Student: The site on this DUF551 domain-containing protein mixes greasy strand side chains with polar loops and exposed backbone. How does a small helical binder cover the grease without stranding polar groups away from water?

The target is: MNLVIELEGGGAIIGRFDESNGFEVLMHDVDVWEAGQEGDREHWVRETATYGVDVKQRDCTFPASNVQSWMPLGQVEKLS

The starting minibinder, 73 residues long, is: SSEYMREVREVLAQPNLDPFKLLSKLQKVVEKHAREKGISDEKVDDVAEELINVLREDKNDKERMIEVLAKLA

A model of the two together, with the target as the first chain:
Amino acid sequence: MNLVIELEGGGAIIGRFDESNGFEVLMHDVDVWEAGQEGDREHWVRETATYGVDVKQRDCTFPASNVQSWMPLGQVEKLS
Amino acid sequence: SSEYMREVREVLAQPNLDPFKLLSKLQKVVEKHAREKGISDEKVDDVAEELINVLREDKNDKERMIEVLAKLA
Repeated sequence: MNLVIELEGGGAIIGRFDESNGFEVLMHDVDVWEAGQEGDREHWVRETATYGVDVKQRDCTFPASNVQSWMPLGQVEKLS
Repeated sequence: SSEYMREVREVLAQPNLDPFKLLSKLQKVVEKHAREKGISDEKVDDVAEELINVLREDKNDKERMIEVLAKLA
């Protein structure tokens, strides 16, 4: 299951959910939007939903408490 | 399928799980069941997306989560 994770501070992660112990979330095969990165993050999310995840990292762990919002990638509106 | 739904209910009986830990535990039950019964990835993904919508709205709505997961029974 691919998720879109929006983090506090403006970063985001898109990739495959593996597991969580309630404190950390582990995801695999992720693309990452860095906090403060220039550009249109919404467009990047929609590109990812349209063309698939452009994998930048094999494994990614982040605190569950940092998650501002989350949704399945399959529910993201694709580019026209 | 009765074993699958029993495992689902056992996970949901645990108090005070956060949404990601709950998703993690339910995903393991679902993946085991789908493997055993040969359920397609497409159907598993459809139900998992619906489950995530319930978790995002109200992680304590155990009856709604049971209804969603029963679609794979």

Tutor: We can compare each candidate with the best design so far, beginning with that one. Every structure and binding outcome here is computed, and none is measured.

Student: Which direction does binding move with the binder mutations Phe20→Tyr and Glu49→Asp?

Tutor: Sharply downward, the prediction says. Phe20, on binder helix 2, nestles among the target's Ile5, Val25, Val67 and Trp70, while Glu49, on helix 3, rests against target Met1 and Pro72. The candidate cannot be placed reliably. A hydroxyl may be unwelcome in that greasy patch, and aspartate has less reach, but their effects cannot be separated.

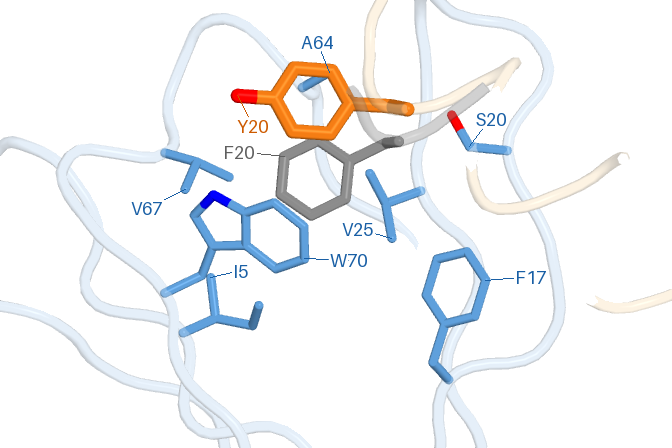
Phe20→Tyr is laid onto the earlier pose, with the old side chain gray, the new one orange, and target residues including Ile5, Val25, Val67 and Trp70 blue. Dashes in these pictures mark polar contacts in a single prediction; a bond that most other predictions lack is treated as absent in the text.

Student: I'm tempted to drop Leu23→Trp from the panel. Would that mean missing a better binder?

Tutor: No, drop it; predicted binding declines steeply. Leu23, on helix 2, lies against the target's Phe17 and Trp70. With tryptophan, no dependable complex emerges, which suggests too little room beside those rings for a bulky indole.

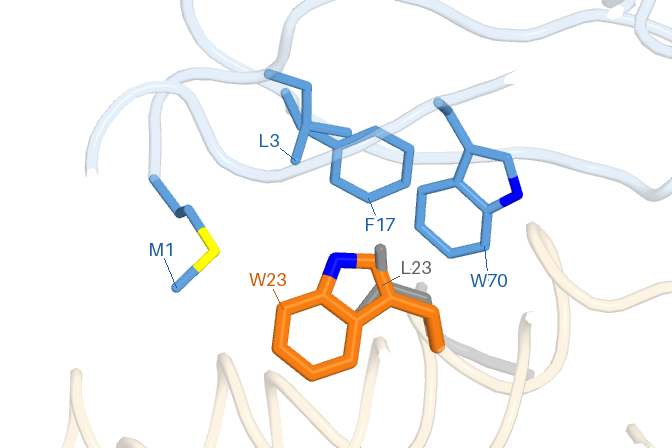
Leu23→Trp is shown with target Met1, Leu3, Phe17 and Trp70.

Student: Could Lys21→Gln, Leu23→Met and Glu49→Ser boost affinity?

Tutor: No, they are expected to reduce it greatly. On helix 2, Gln21 keeps lysine's contacts with target Asn21 and Gly22 and adds Ser20, while Met23 still meets target Phe17 and Trp70. But Ser49 loses target Pro72 and only grazes Met1 and Gln75. Binder Asp18 also leaves target Gly22, and binder Ser24 loses its packing and hydrogen bond with target Ser20. The cost may be shared.

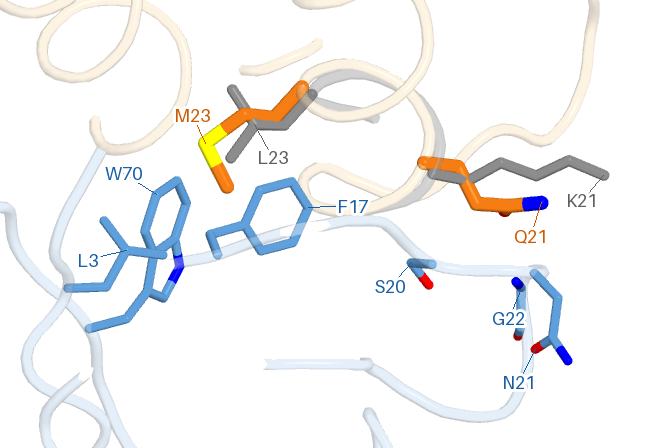
Lys21→Gln and Leu23→Met appear beside target Phe17, Ser20, Asn21, Gly22 and Trp70.

Student: Which way does binding go with Pro19→Val, Lys21→Ile and Gln27→Glu?

Tutor: Far downward, by prediction. All three sit on helix 2. Val19 meets target Trp70 more fully than proline does, and Ile21 keeps the loop contacts. However, Glu27 gives up glutamine's packing against target Phe17 and its hydrogen bond to the backbone of target Asp18, and binder Ser24 again loses target Ser20. A new negative charge near that aspartate may contribute.

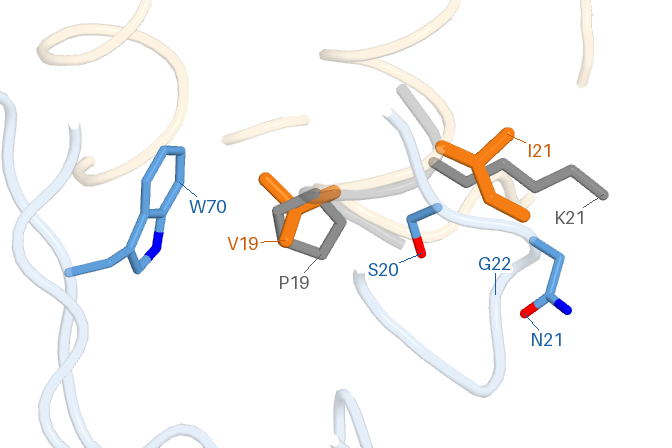
Lys21→Ile and Pro19→Val are shown with target Ser20, Asn21, Gly22 and Trp70.

Student: Would I miss a better binder by skipping Leu55→Val?

Tutor: No, modelled binding falls a long way. Both side chains reach from helix 3 to target Trp70, so the contacts alone don't explain it. The shorter valine may cover the ring less well.

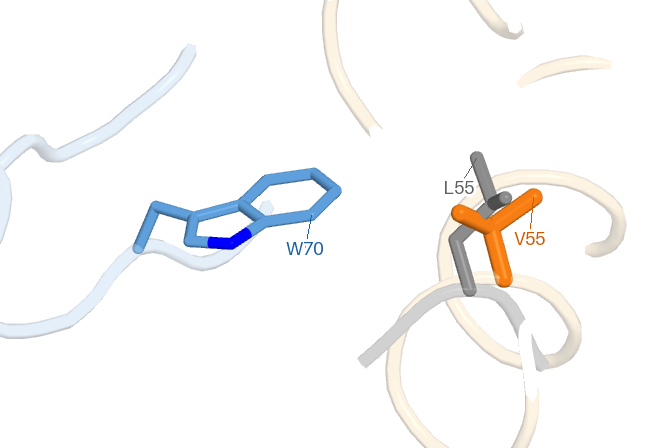
Leu55→Val is shown beside target Trp70.

Student: Could Ile52→Val strengthen binding?

Tutor: Yes, it is predicted to, and this becomes the best design so far. Ile52, on helix 3, touches the target's Met1, Trp70 and Pro72. Valine keeps them all and adds Leu3. Being one carbon smaller may let it settle more snugly into this hydrophobic patch.

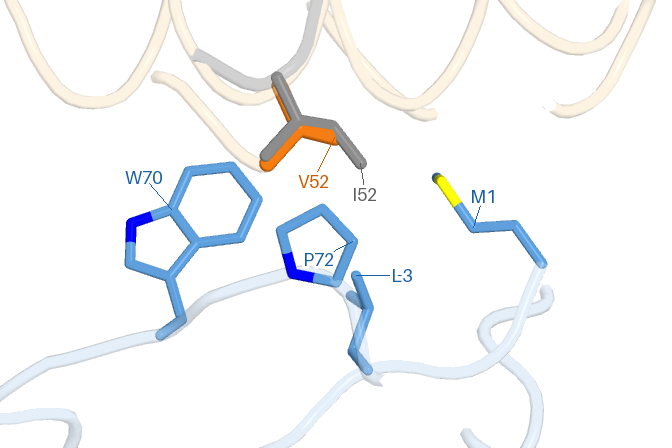
Ile52→Val appears among target Met1, Leu3, Trp70 and Pro72.

Student: With Val52 carried forward, where do Phe20→Ala, Gln27→His and Glu49→Arg take binding?

Tutor: Steeply downward in the prediction, with no trustworthy placement. Alanine removes the ring that fills the target patch around Val25 and Val67. Histidine replaces a hydrogen-bonding glutamine, and arginine reverses the charge beside target Pro72. Any of these could matter.

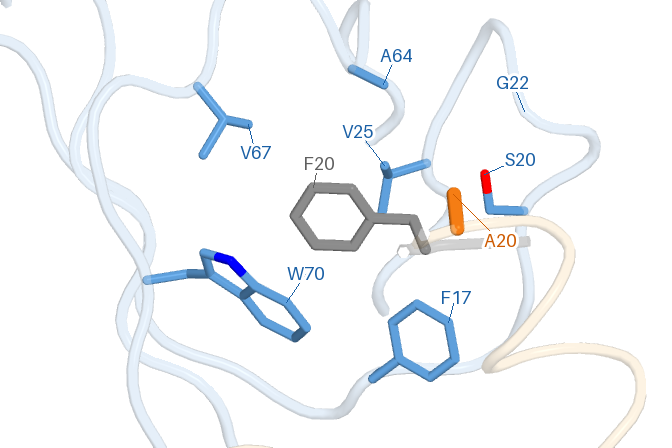
Phe20→Ala is laid onto the earlier pose near target Phe17, Val25, Val67 and Trp70.

Student: Is anything lost if I leave out Phe20→Val with Val52→Ala?

Tutor: No, computed binding is much weaker. Val20 keeps target Val67 and Trp70 but trades Ile5 and Val25 for Phe17 and Ser20. Ala52 gains a backbone hydrogen bond to target Trp70, yet of its packing partners only Met1 remains. Binder Gln27 loses its hydrogen bond too. Shrinking both side chains probably leaves the hydrophobic surface poorly covered.

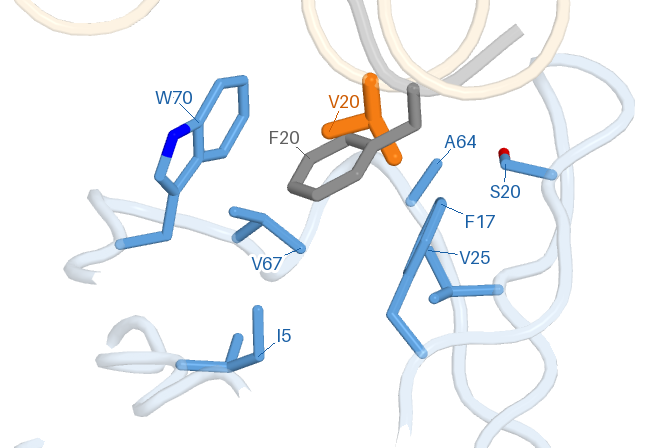
Phe20→Val is shown with target Ile5, Phe17, Ser20, Val25, Val67 and Trp70.

Student: Might Lys21→His with Leu23→Met raise affinity?

Tutor: No, the pair is expected to lower it. His21 touches target Asn21 and Gly22 just as lysine does. Met23 keeps target Phe17 and Trp70 but loses Met1, which Leu23 reaches in the best design so far. Branched leucine may fit better than flexible methionine, though histidine could share the blame.

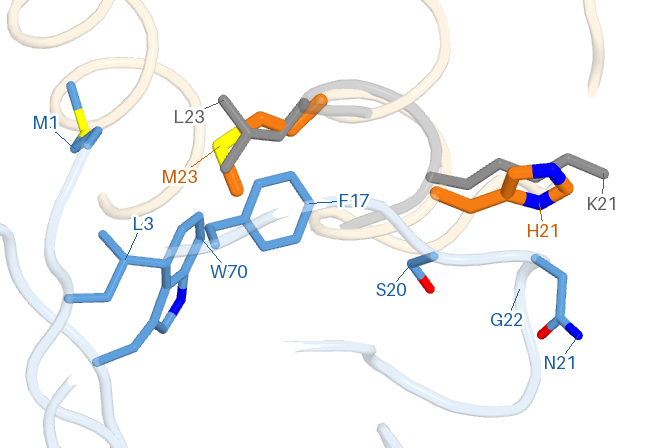
Leu23→Met and Lys21→His appear with target Met1, Phe17, Asn21, Gly22 and Trp70.

Student: Which direction does binding move with Glu49→Asn?

Tutor: Downward, by a large predicted margin. Both residues lean on target Pro72, so the contacts offer no explanation. Glutamate's length or negative charge may be what counts.

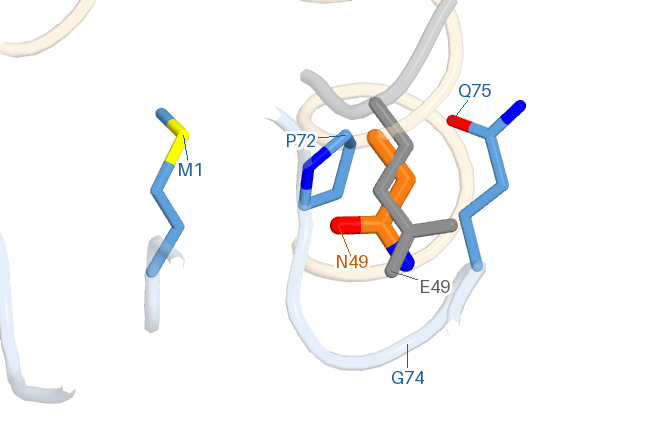
Glu49→Asn is shown near target Met1, Pro72, Gly74 and Gln75.

Student: Suppose I drop Asp18→Thr with Glu49→His. Do I miss an improvement?

Tutor: No, predicted binding declines. In the binder loop before helix 2, Asp18 rests on target Gly22, which threonine only brushes. His49 keeps target Pro72 and adds Gly74, while binder Pro19 loses its contact with target Trp70. Each mutation removes a negative charge, but neither is tested alone.

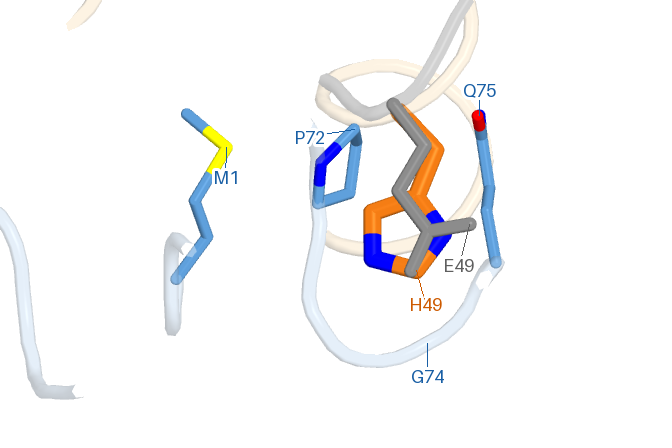
Glu49→His is shown near target Met1, Pro72, Gly74 and Gln75.

Student: Could Leu55→Phe tighten the binder's hold?

Tutor: No, the modelled hold is far weaker. Phenylalanine still touches target Trp70, but the neighbouring binder Arg56 stops packing against that residue. The larger ring may disturb how the two share the tryptophan. Together with the valine result, this suggests a narrow size preference.

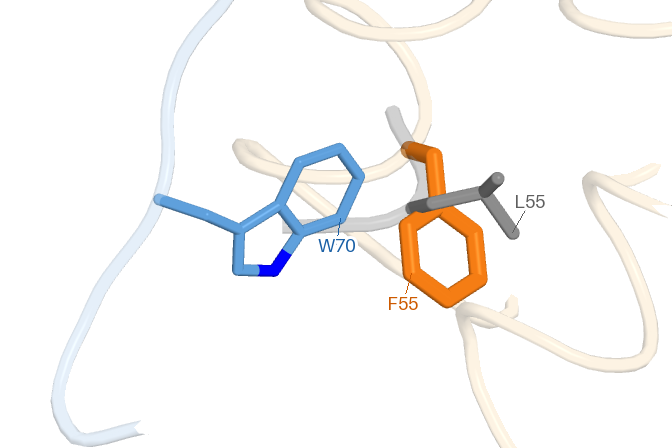
Leu55→Phe is shown beside target Trp70.

Student: Where does binding head with Phe20→Thr, Glu49→Met and Arg56→Phe?

Tutor: Far downward, as computed, and the binder sits differently. Thr20 touches only target Val67 and Gln68, and Met49 moves from target Pro72 to Ser20. Arg56, on helix 3, normally hydrogen-bonds to the backbone of target Trp70 and lies along Trp70 and Met71. Phenylalanine's side chain cannot make that bond, and it meets target Leu3, Phe17, Val25 and Trp70. These new greasy contacts apparently fail to replace the original arrangement.

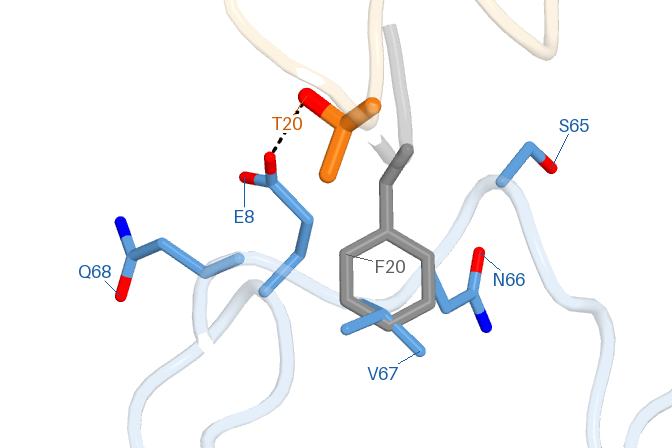
Phe20→Thr is shown with the old binder laid onto the new pose, near target Glu8, Ser65, Asn66, Val67 and Gln68.

Student: Would leaving out Gln27→Trp cost me a better binder?

Tutor: No, expected binding goes down. Tryptophan touches target Met1, but gives up glutamine's contact with target Phe17 and its hydrogen bond to the target's Asp18 backbone. The rigid indole may be too bulky to sit where glutamine does.

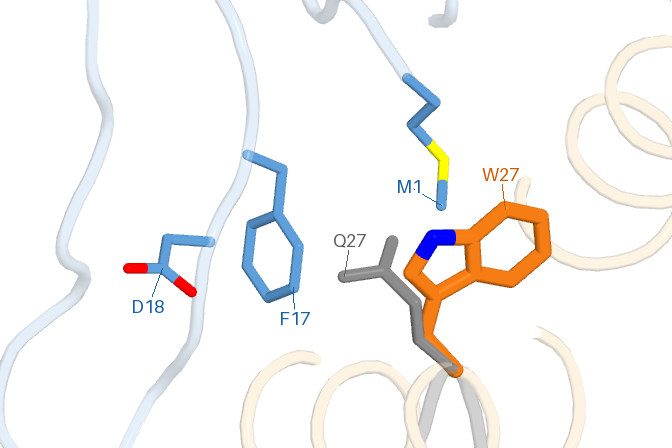
Gln27→Trp appears with target Met1, Phe17 and Asp18.

Student: Could Asp41→Glu and Asp46→Glu boost affinity?

Tutor: No, it is predicted to stay about level, so neither is carried forward. These helix 3 positions make no lasting contact with the target before or after, and both keep their charge, which fits the lack of effect.

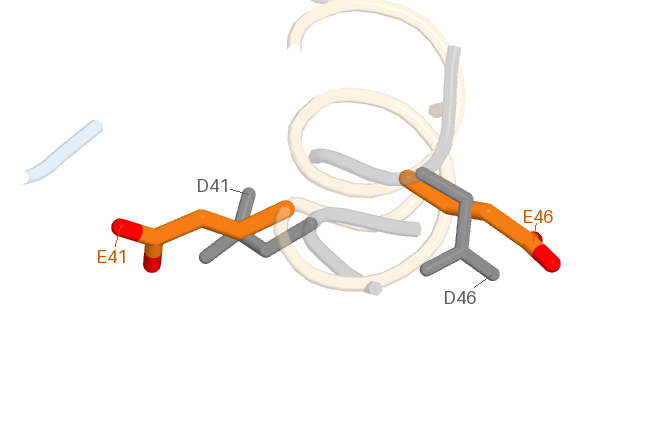
Asp41→Glu and Asp46→Glu are shown with no target residue close enough to draw.

Student: Which way do Leu23→Gly and Arg56→Pro move binding?

Tutor: Strongly downward, and the predicted complex is too uncertain to read. Glycine removes the side chain touching target Met1, Phe17 and Trp70, while proline removes arginine's hydrogen bond to the Trp70 backbone. Both also tend to destabilize helices, so the binder's fold may suffer.

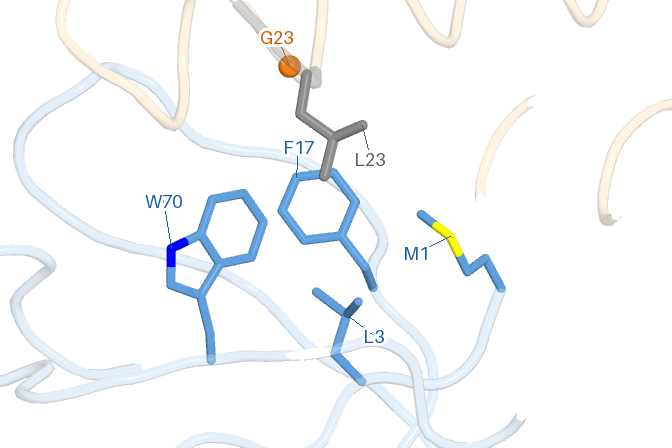
Leu23→Gly is laid onto the earlier pose beside target Met1, Leu3, Phe17 and Trp70.

Student: I'm tempted to drop Val52→Ala on its own. Would I miss anything?

Tutor: No, modelled binding declines. Alanine keeps target Met1 and Trp70 but loses Leu3 and Pro72. Binder Glu49 picks up target Gly74, but binder Pro19 leaves Trp70 and binder Asn53 loses its hydrogen bond to target Gln75. Valine seems to match this space, with isoleucine too large and alanine too small.

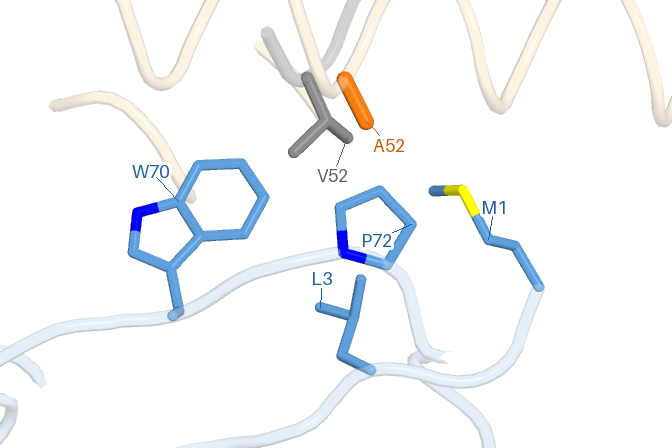
Val52→Ala appears among target Met1, Leu3, Trp70 and Pro72.

Student: Might Lys21→Tyr, Gln27→Met and Asn53→Gln raise affinity?

Tutor: Yes, predicted affinity rises, and all three join the best design so far. Tyr21 keeps target Asn21 and Gly22, perhaps offering that loop a broader surface. Gln53, on helix 3, retains the hydrogen bond to target Gln75 and, being longer, also packs against it. Binder Glu49 regains target Met1. Met27 has no persistent target contact, so glutamine's contacts there are dispensable in this combination. No single mutation can take the credit.

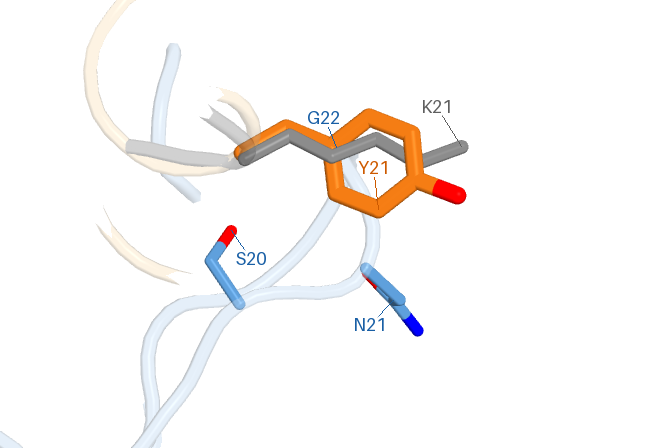
Lys21→Tyr is shown beside target Ser20, Asn21 and Gly22.

Student: Which direction does binding move with Asp18→Glu and Leu55→Ile?

Tutor: Upward, by prediction, so both are kept. Binder Asp18 by now only skims target Ser20, Gly22 and Ala64, whereas the longer glutamate settles against Gly22. Ile55 stays on target Trp70, with leucine's size but different branching. Target Met1 gains binder Asp45 as a partner and loses Glu49. Either mutation, or both, could supply the gain.

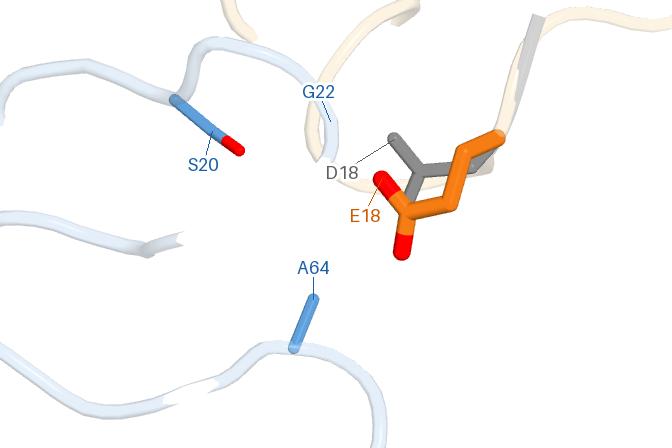
Asp18→Glu is shown near target Ser20, Gly22 and Ala64.

Student: Which design comes out best overall?

Tutor: The one carrying Asp18→Glu, Lys21→Tyr, Gln27→Met, Ile52→Val, Asn53→Gln and Leu55→Ile. Its predicted binding is far better than the starting design's, and its interface is modelled with confidence.

Its sequence is: SSEYMREVREVLAQPNLEPFYLLSKLMKVVEKHAREKGISDEKVDDVAEELVQVIREDKNDKERMIEVLAKLA

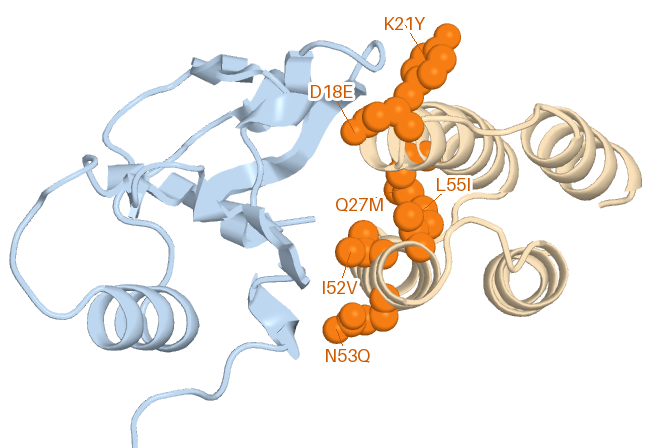
The whole final complex shows the target in pale blue and the binder in pale orange, with side chains that differ from the start as orange spheres.

Student: So what does this target want from a binder?

Tutor: The predictions favor closely sized hydrophobic side chains around the target's Trp70. On the binder, that means phenylalanine at 20, also reaching target Ile5, Val25 and Val67; leucine at 23, against target Phe17; valine at 52, beside target Leu3 and Pro72; and isoleucine or leucine at 55.

Around that core, the favored design hydrogen-bonds to the target's backbone, with binder Arg56 reaching Trp70, binder Ser24 reaching Ser20 and binder Asp45 reaching Met1. Binder Lys28 forms a salt bridge with target Glu19. None of these bonds is tested in isolation. The predictions also favor keeping glutamate at 49 and, as parts of combinations, Glu18 and Tyr21 against the target's Gly22 loop and Gln53 against target Gln75.

They disfavor tryptophan at 23 or 27, valine or phenylalanine at 55, alanine at 52 and asparagine at 49. Every candidate that replaces Phe20 or Arg56 also fares far worse, though always with other mutations alongside.